# Mutating a nanobody against an archaeal thioredoxin

Target thioredoxin: MIPLISPENIKKEERHRVFVWFTSPGCVPCRNLEPVMLRLYYHWRKKVDFLRISVDEYPEFAQENDITSVPTLVYYKDGKEVGRLDGIIKAEDIERLLKA

Starting nanobody: QVQLVESGGGLVQAGGSLRLSCAASGFTFGILAMWWYRQAPGKEREWVAAINVASGATWYADSVKGRFTISRDNAKNTVYLQMNSLKPEDTAVYYCNVYKRVTDTRFPNYWGQGTQVTVSA

This is the structural model for those sequences.
């Protein structure tokens, strides 16, 4: 399971590659995305930190990162955003983002 | 949707104080967080202070920490910014921002029209 953590545990400056999954408890598309995210997590976890953030629990962090819908996936390298996905998200698009 | 009205701006001498208010009305259910931002002429808008509605936790930009205090009155859906020890560099239009859930998947931002704060030397 991809861990649901607090924003203070995202040490962007100390982490080389971080993939953040913004979710909400009532988000059906987030739930439907979970099998894909779990598969990619197991495949990539030695190279990329996978993290899940609840927008309802940490709205200040979500707003700071311009999150206006869930699911939203944001990829950071060395504390800088490389890219993001929202709306209809497919595994191919996530893999493309992770290889960026 | 939700409407935001800022008030309390004005002209004040350096070292003085002002208290800004932002009243939220309309569809106020689902407000998760409220912010104050400011924008000086010719500069990009910058974050000043934030409050998490559920927890009451607060955060401040380094430039205002120790001088400004954000607070809220949940009964009135109103957030305040107490601004003390004001400096000329605090001169800006101050904007209220509300981050709110409108559905299980959508979390838009709402902005007020702004209130001018001018700090004279």
């Amino acid at each position: 399971m991809i861990p649901l953590i607090s924003p203070e545990n995202i040490k962007k400056e100390e982490r080389h590659r971080v993939f953040v999954w913004f979710t909400s408890p009532g988000c059906v598309p987030c739930r439907n995305l979970e099998p894909v995210m779990l598969r990619l997590y197991y495949h990539w976890r030695k190279k990329v930190d996978f993290l899940r953030i609840s927008v309802d629990e940490y709205p200040e962090f979500a707003q700071e990162n311009d999150i206006t819908s869930v699911p939203t996936l944001v990829y950071y390298k060395d504390g800088k955003e490389v890219g993001r996905l929202d709306g209809i998200i497919k595994a191919e698009d996530i893999e493309r983002l992770l290889k960026a | 949707q939700v409407q935001l009205v800022e008030s309390g701006g004005g002209l004040v001498q350096a070292g003085g104080s002002l208290r800004l208010s932002c009243a939220a009305s309309g569809f106020t259910f689902g407000i998760l967080a409220m912010w104050w931002y400011r924008q000086a002429p010719g500069k990009e808008r910058e974050w000043v202070a934030a409050i998490n509605v559920a927890s009451g936790a607060t955060w401040y930009a380094d430039s205002v920490k120790g001088r400004f205090t954000i607070s809220r009155d949940n009964a009135k859906n109103t957030v305040y910014l107490q601004m003390n020890s004001l400096k000329p560099e605090d001169t800006a239009v101050y904007y209220c921002n509300v981050y709110k859930r409108v559905t299980d998947t959508r979390f838009p931002n709402y902005w007020g029209q702004g209130t001018q704060v001018t700090v004279s030397a």

The target site combined loop residues (S24–C27, V55–Y58 and I67–V70) with helical ones (P29, P59, E60, A62 and Q63). The nanobody's CDR1 and CDR2 lay against target P59, E60 and Q63, while its CDR3 extended to the loops. Residues are numbered sequentially along each chain, without an antibody numbering scheme.

All structures and outcomes here come from computational prediction, and none was measured in a laboratory. Each mutant was made from the incumbent, the best design up to that point, and compared with it.

## F107→Q

F107→Q was predicted to weaken binding greatly. In CDR3, the phenylalanine had rested against target S24, V55, T68 and V70, with a backbone hydrogen bond to T68. The mutant had no reliable docked structure. A flexible, polar glutamine was probably a poor substitute for a ring on this partly nonpolar patch.

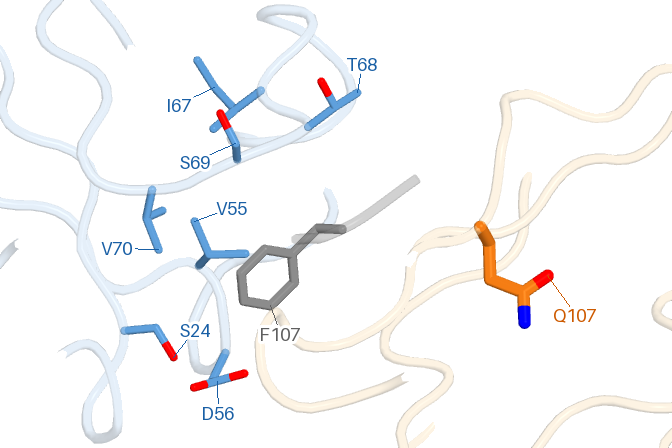
F107→Q overlaid on the earlier pose near target V55, T68 and V70, with the old side chain gray, the new one orange and target residues blue. Each close-up shows one of several predicted models, with close polar atoms joined by dashes; only those that persist from model to model count as bonds in the text.

## Y99→R + R101→K

Y99→R + R101→K ranked far worse. The CDR3 tyrosine had contacted target V55, P59, A62 and Q63 and hydrogen-bonded to the I67 backbone, while the arginine had formed a salt bridge with target D56. The mutant could not be placed with confidence. Lysine retained the charge, making the lost tyrosine the likelier cause, though neither mutation was isolated.

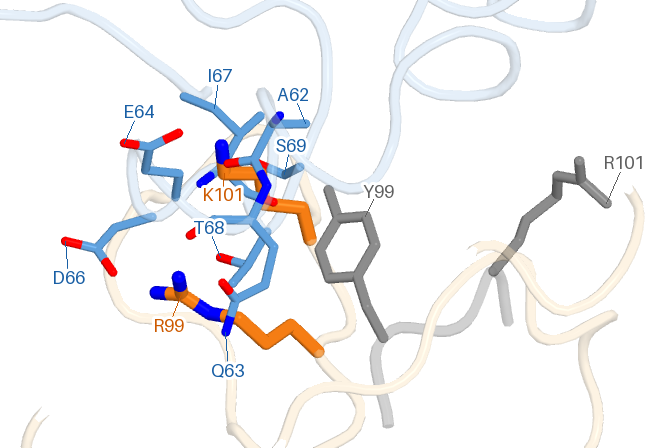
Y99→R + R101→K overlaid on the earlier pose, with target A62, Q63 and I67.

## N52→Y

Predicted binding was sharply reduced by N52→Y in CDR2. Asparagine had touched target P59 and hydrogen-bonded to E60. Tyrosine still bonded to E60 and leaned against it, but left P59, and the nanobody's W59 lost its own E60 contact. The ring may have crowded out that neighbour.

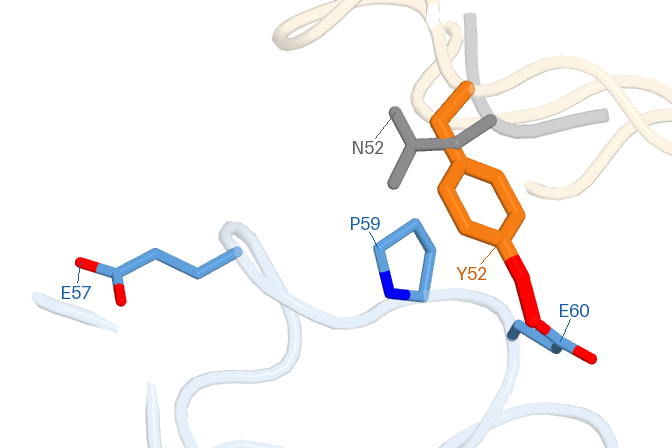
N52→Y beside target E57, P59 and E60.

## T105→M + F107→R

T105→M + F107→R was predicted to be very harmful. The CDR3 threonine had nestled against target C27, P29 and V70, pairing its backbone with V70 as the nanobody's F107 did with T68. No trustworthy pose remained. Putting a charge in place of the phenyl ring was a plausible cause, but methionine may have contributed.

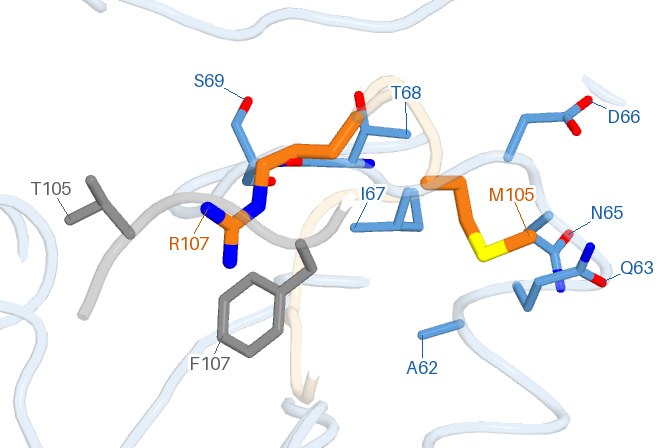
T105→M + F107→R overlaid on the earlier pose, with target Q63, I67, T68 and S69.

## L32→Y + P108→V

L32→Y + P108→V ranked much worse. The CDR1 leucine had lain against target P59, and the CDR3 proline had only grazed T68; neither replacement held a consistent contact. The nanobody also lost contacts from A33 to target P59, N52 to E60 and D104 to G26. New packing by its W35 and Y37 apparently did not compensate.

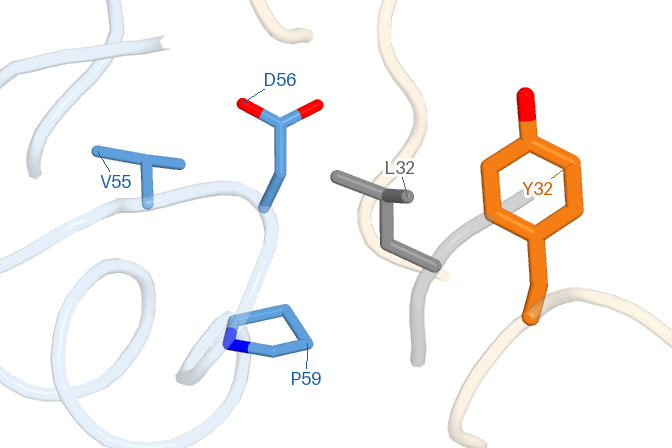
L32→Y beside target V55, D56 and P59.

## N52→R

N52→R was predicted to strengthen binding, and this mutant became the incumbent. Arginine preserved the contact with target P59 and replaced the hydrogen bond to E60 with a salt bridge. A long, flexible, positive side chain suited this acidic stretch, and the charge pairing probably explained the gain.

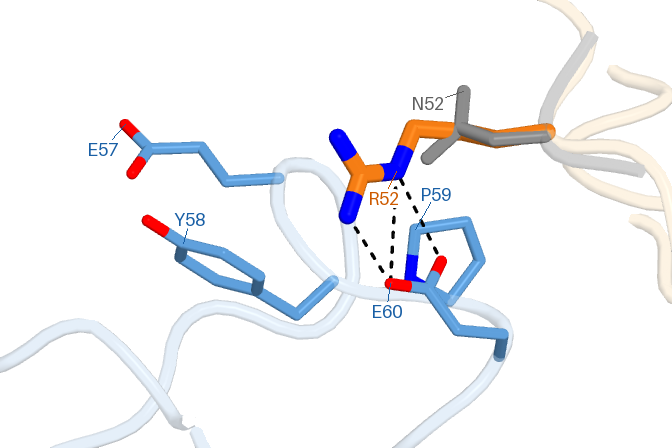
N52→R with target E57, Y58, P59 and E60.

## F29→S + P108→S

F29→S + P108→S ranked better and was carried forward alongside R52. Neither serine, in CDR1 or CDR3, touched the target consistently. The nanobody's R52 gained a hydrogen bond to the target's E57 backbone, while its N97, D104 and F107 lost contacts with target Q63, G26 and S24, respectively. These shifts did not clearly explain the gain, which may have come indirectly through loop shape.

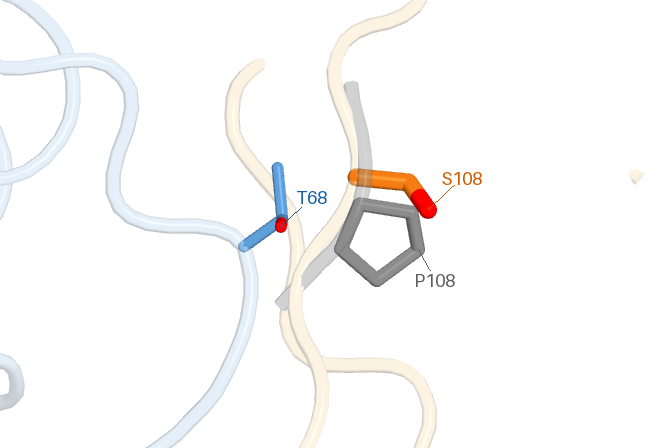
P108→S near target T68.

## R52→Q + D104→E

R52→Q + D104→E was expected to reduce affinity. Glutamine kept the hydrogen bond to the target's E57 backbone and the P59 contact, but lost Y58 and the E60 salt bridge. In CDR3, glutamate merely skimmed the target, as aspartate had. The missing positive charge was the more likely explanation.

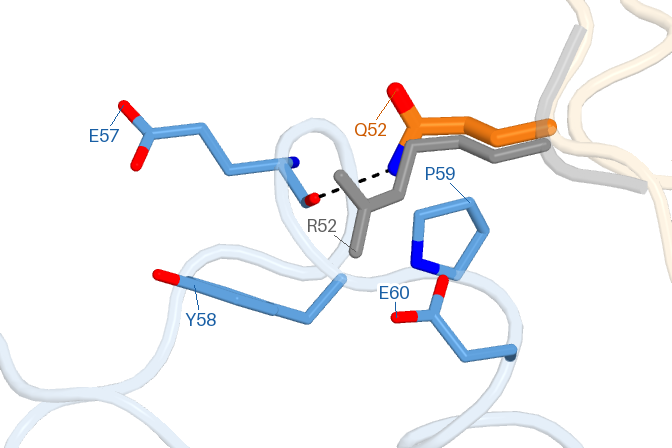
R52→Q with target E57, Y58, P59 and E60.

## F107→H

F107→H was predicted to be strongly harmful. Histidine nevertheless reproduced the contacts with target V55, T68 and V70, including the backbone bond. Nearby, the nanobody's T105 lost its packing on target V70, and its R101 traded a hydrogen bond to S24 for one to the P25 backbone. The patch seemed to favor a nonpolar ring over a polar one, even with similar contacts.

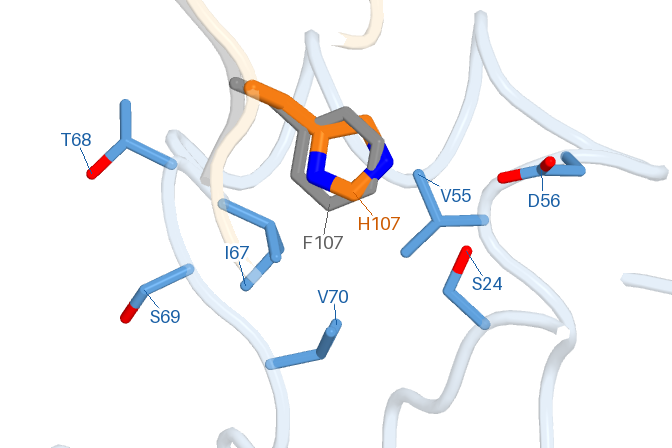
F107→H among target V55, T68 and V70.

## W35→V + Y99→D

Predicted binding was greatly reduced with W35→V + Y99→D. The CDR1 tryptophan had covered target E60, Q63 and E64, and the tyrosine had reached from V55 to I67. The mutant's position on the target was left uncertain. Aspartate removed the tyrosine's broad contact surface and put negative charge near an acidic region, though the effects of the mutations could not be separated.

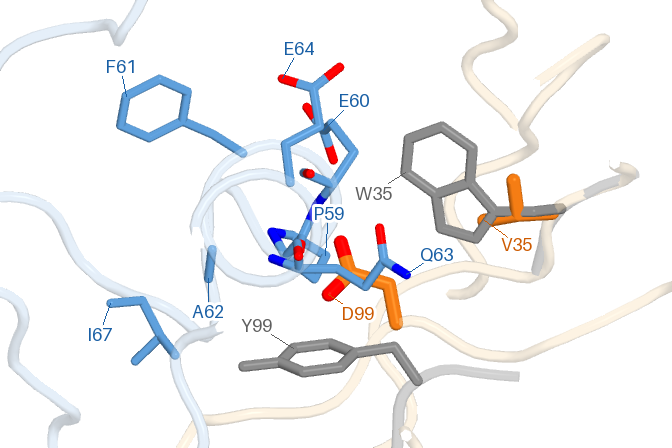
W35→V + Y99→D overlaid on the earlier pose, with target P59, E60, Q63 and I67.

## R101→H + F107→H

R101→H + F107→H ranked far worse. Histidine at 101 made only a hydrogen bond to target D56, giving up arginine's salt bridge and its bond to S24. Histidine at 107 again kept phenylalanine's contacts. Since F107→H alone had already ranked far worse, the cost of R101→H remained unclear.

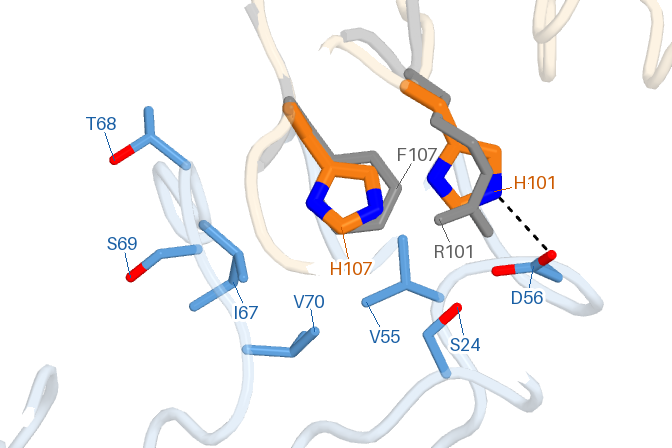
R101→H + F107→H with target S24, V55, D56, T68 and V70.

## D104→N + F107→I

D104→N + F107→I was predicted to weaken binding. Asparagine settled against target G26. Isoleucine kept the T68 backbone bond and touched T68 and S69, but no longer reached V55 or V70; the nanobody's Y99 also lost target V55. The loss was smaller than with polar replacements at 107, suggesting that nonpolar character helped but a ring filled the space better.

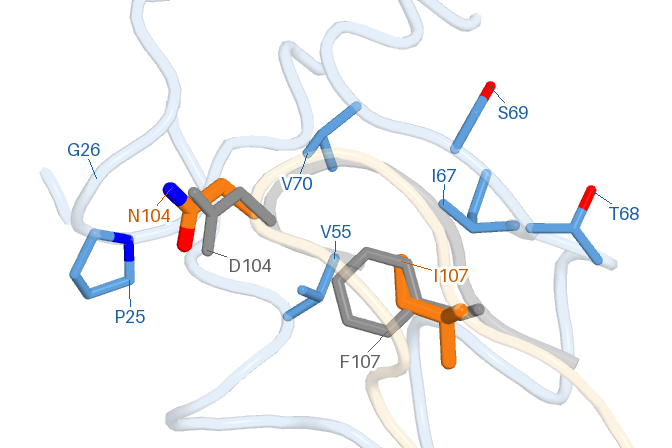
D104→N + F107→I with target G26, V55, T68 and V70.

## R101→Y + D104→G

R101→Y + D104→G ranked worse. Tyrosine lay against target D56 and hydrogen-bonded to it, but the salt bridge and the S24 bond were gone. Glycine only brushed target S24, and the neighbouring nanobody T105 came away from target C27 and P29. Either the lost charge pair or a more flexible CDR3 could have been responsible.

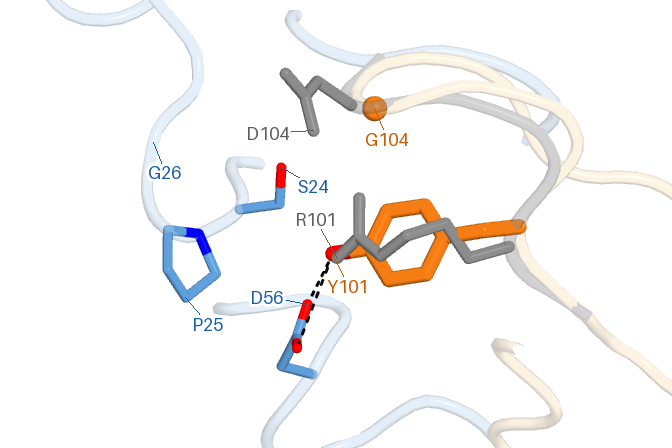
R101→Y + D104→G near target S24, G26 and D56.

## R101→N + T105→M

R101→N + T105→M was expected to reduce affinity substantially. Asparagine made no lasting contact, apparently too short to reach target S24 and D56 as arginine had. Methionine retained threonine's contacts with target C27, P29 and V70, backbone bond included. That pointed toward position 101, although retained contacts did not prove methionine harmless.

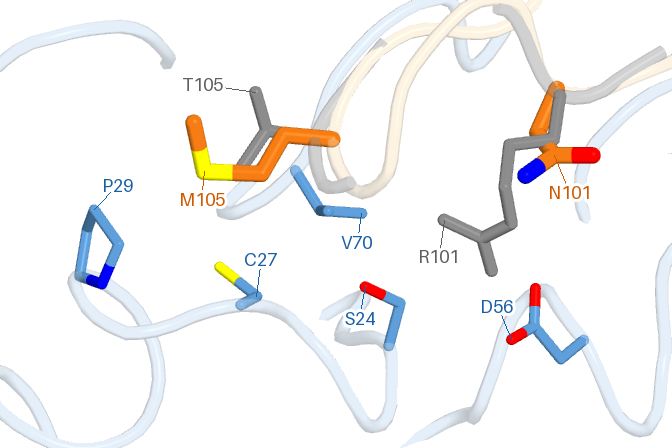
R101→N + T105→M with target S24, C27, P29, D56 and V70.

## R52→Y

R52→Y was predicted to weaken binding markedly. Tyrosine touched target P59 and E60 and hydrogen-bonded to the latter, but lost the salt bridge, the E57 backbone bond and the Y58 contact. As with N52→Y, the nanobody's W59 left target E60, again suggesting that tyrosine interfered with it.

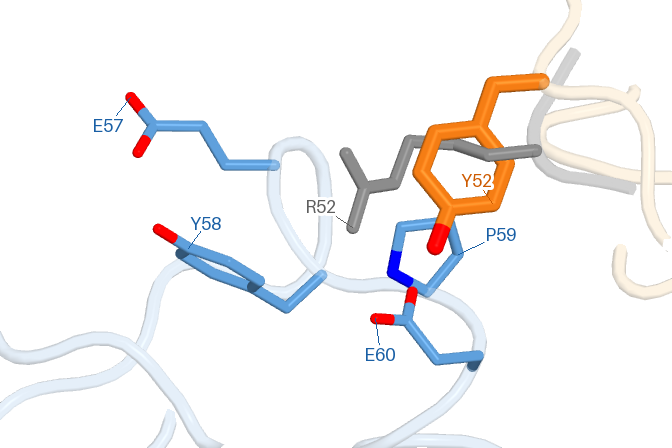
R52→Y with target E57, Y58, P59 and E60.

## R52→N + R106→P

R52→N + R106→P ranked far worse. The mutant, lacking the arginine that had engaged target E57–E60, gave no dependable pose. Asparagine at 52 had supported a pose in the starting design, so suspicion also fell on the proline. The nanobody's R106 had scarcely met target T68 and S69, but proline there could have distorted the flanking backbone bonds made by T105 and F107.

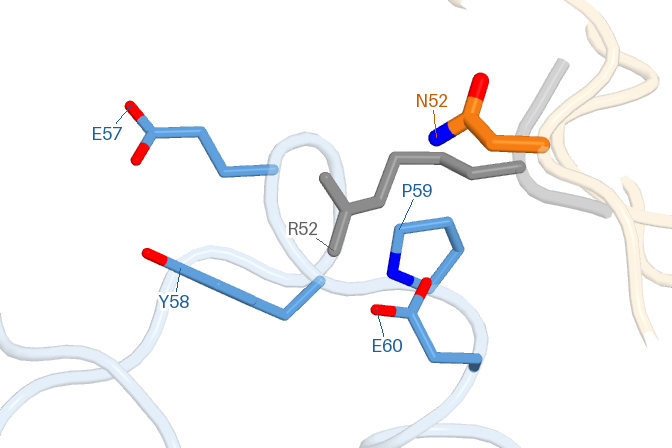
R52→N overlaid on the earlier pose near target E57, P59 and E60.

## R52→F + T105→F

R52→F + T105→F was predicted to be highly harmful. Phenylalanine at 52 only rested on target E60, with no side-chain group for a salt bridge or hydrogen bond. At 105 it kept the packing and backbone bond with target V70 but lost C27 and P29, perhaps being too bulky for threonine's niche. Both mutations could have contributed.

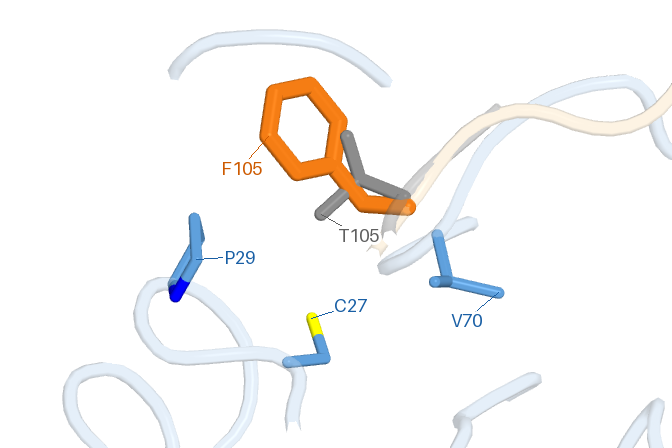
T105→F beside target C27, P29 and V70.

## M34→E + W35→N

M34→E + W35→N in CDR1 was expected to enhance affinity, and the mutant became the incumbent. Position 34 had no stable target contact before or after. Asparagine at 35 exchanged tryptophan's packing on target E60, Q63 and E64 for a hydrogen bond to Q63. The nanobody's N97 regained its bond to target Q63, while framework Y37 lost its own. A small amide may have suited this polar surface better, but neither mutation could be credited alone.

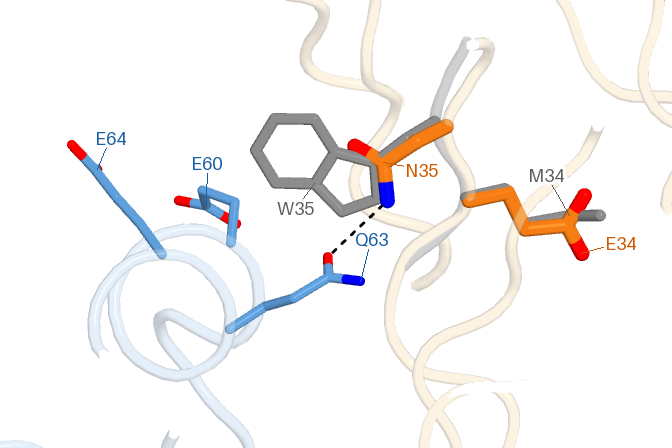
M34→E + W35→N near target E60, Q63 and E64.

## R52→M + Y99→R

R52→M + Y99→R ranked much worse. Methionine could not form the salt bridge with target E60, and arginine replaced the ring that had spanned target V55, P59, A62 and Q63. As with the other mutants that removed the nanobody's Y99, no convincing complex emerged, though that position was never changed alone.

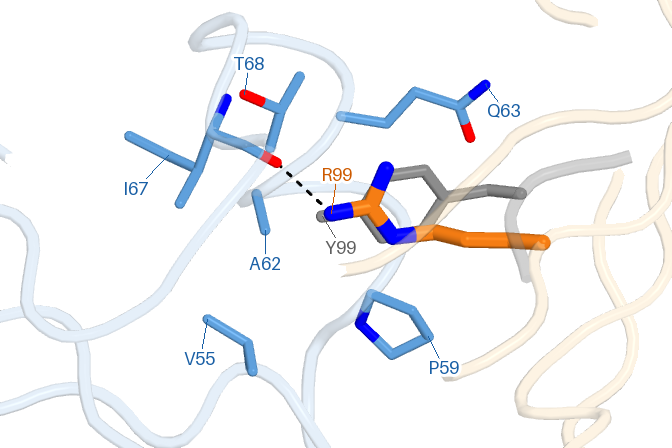
Y99→R with target V55, P59, A62, Q63 and I67.

## The resulting design

The best design carried F29→S + M34→E + W35→N + N52→R + P108→S. It ranked far better than the starting nanobody, and its interface was predicted with confidence.

Final nanobody: QVQLVESGGGLVQAGGSLRLSCAASGFTSGILAENWYRQAPGKEREWVAAIRVASGATWYADSVKGRFTISRDNAKNTVYLQMNSLKPEDTAVYYCNVYKRVTDTRFSNYWGQGTQVTVSA

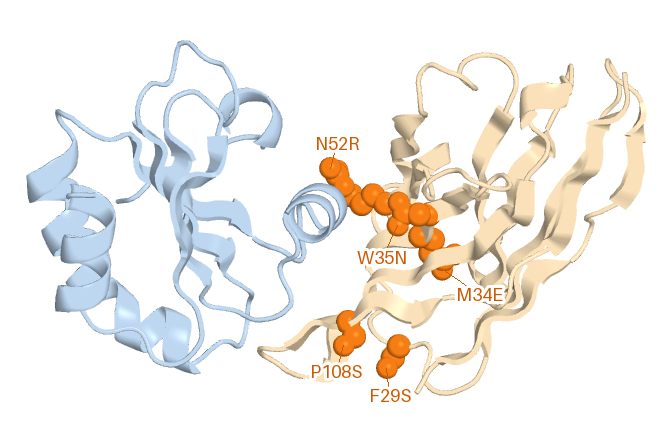
The final complex, with the target pale blue, the nanobody pale orange and side chains that differ from the start as orange spheres.

## What this target wants from a binder

The predictions favored CDR3 rings on the less polar parts of the site: phenylalanine at 107 against target V55, T68 and V70, and tyrosine at 99 across V55, P59, A62 and Q63, bonded to the I67 backbone. They also favored keeping a compact threonine at 105 against target C27, P29 and V70, along with the backbone bonds from 105 and 107 to target V70 and T68.

For the target's acidic residues, they favored arginines, at nanobody position 52 for E60 and at 101 for D56. In the best design, target Q63 was met by the nanobody's amides N35, N97 and N109, target P59 by L32 and A33, and target E60 also by W59. The serines at 29 and 108 and the glutamate at 34 belonged to favorable pairs but had no steady contact of their own.

Single mutations argued most directly against polar side chains at 107 and tyrosine at 52. Paired mutations argued, less firmly, against charged residues at 99, removing either interface arginine, bulk at 32 or 105, and proline at 106.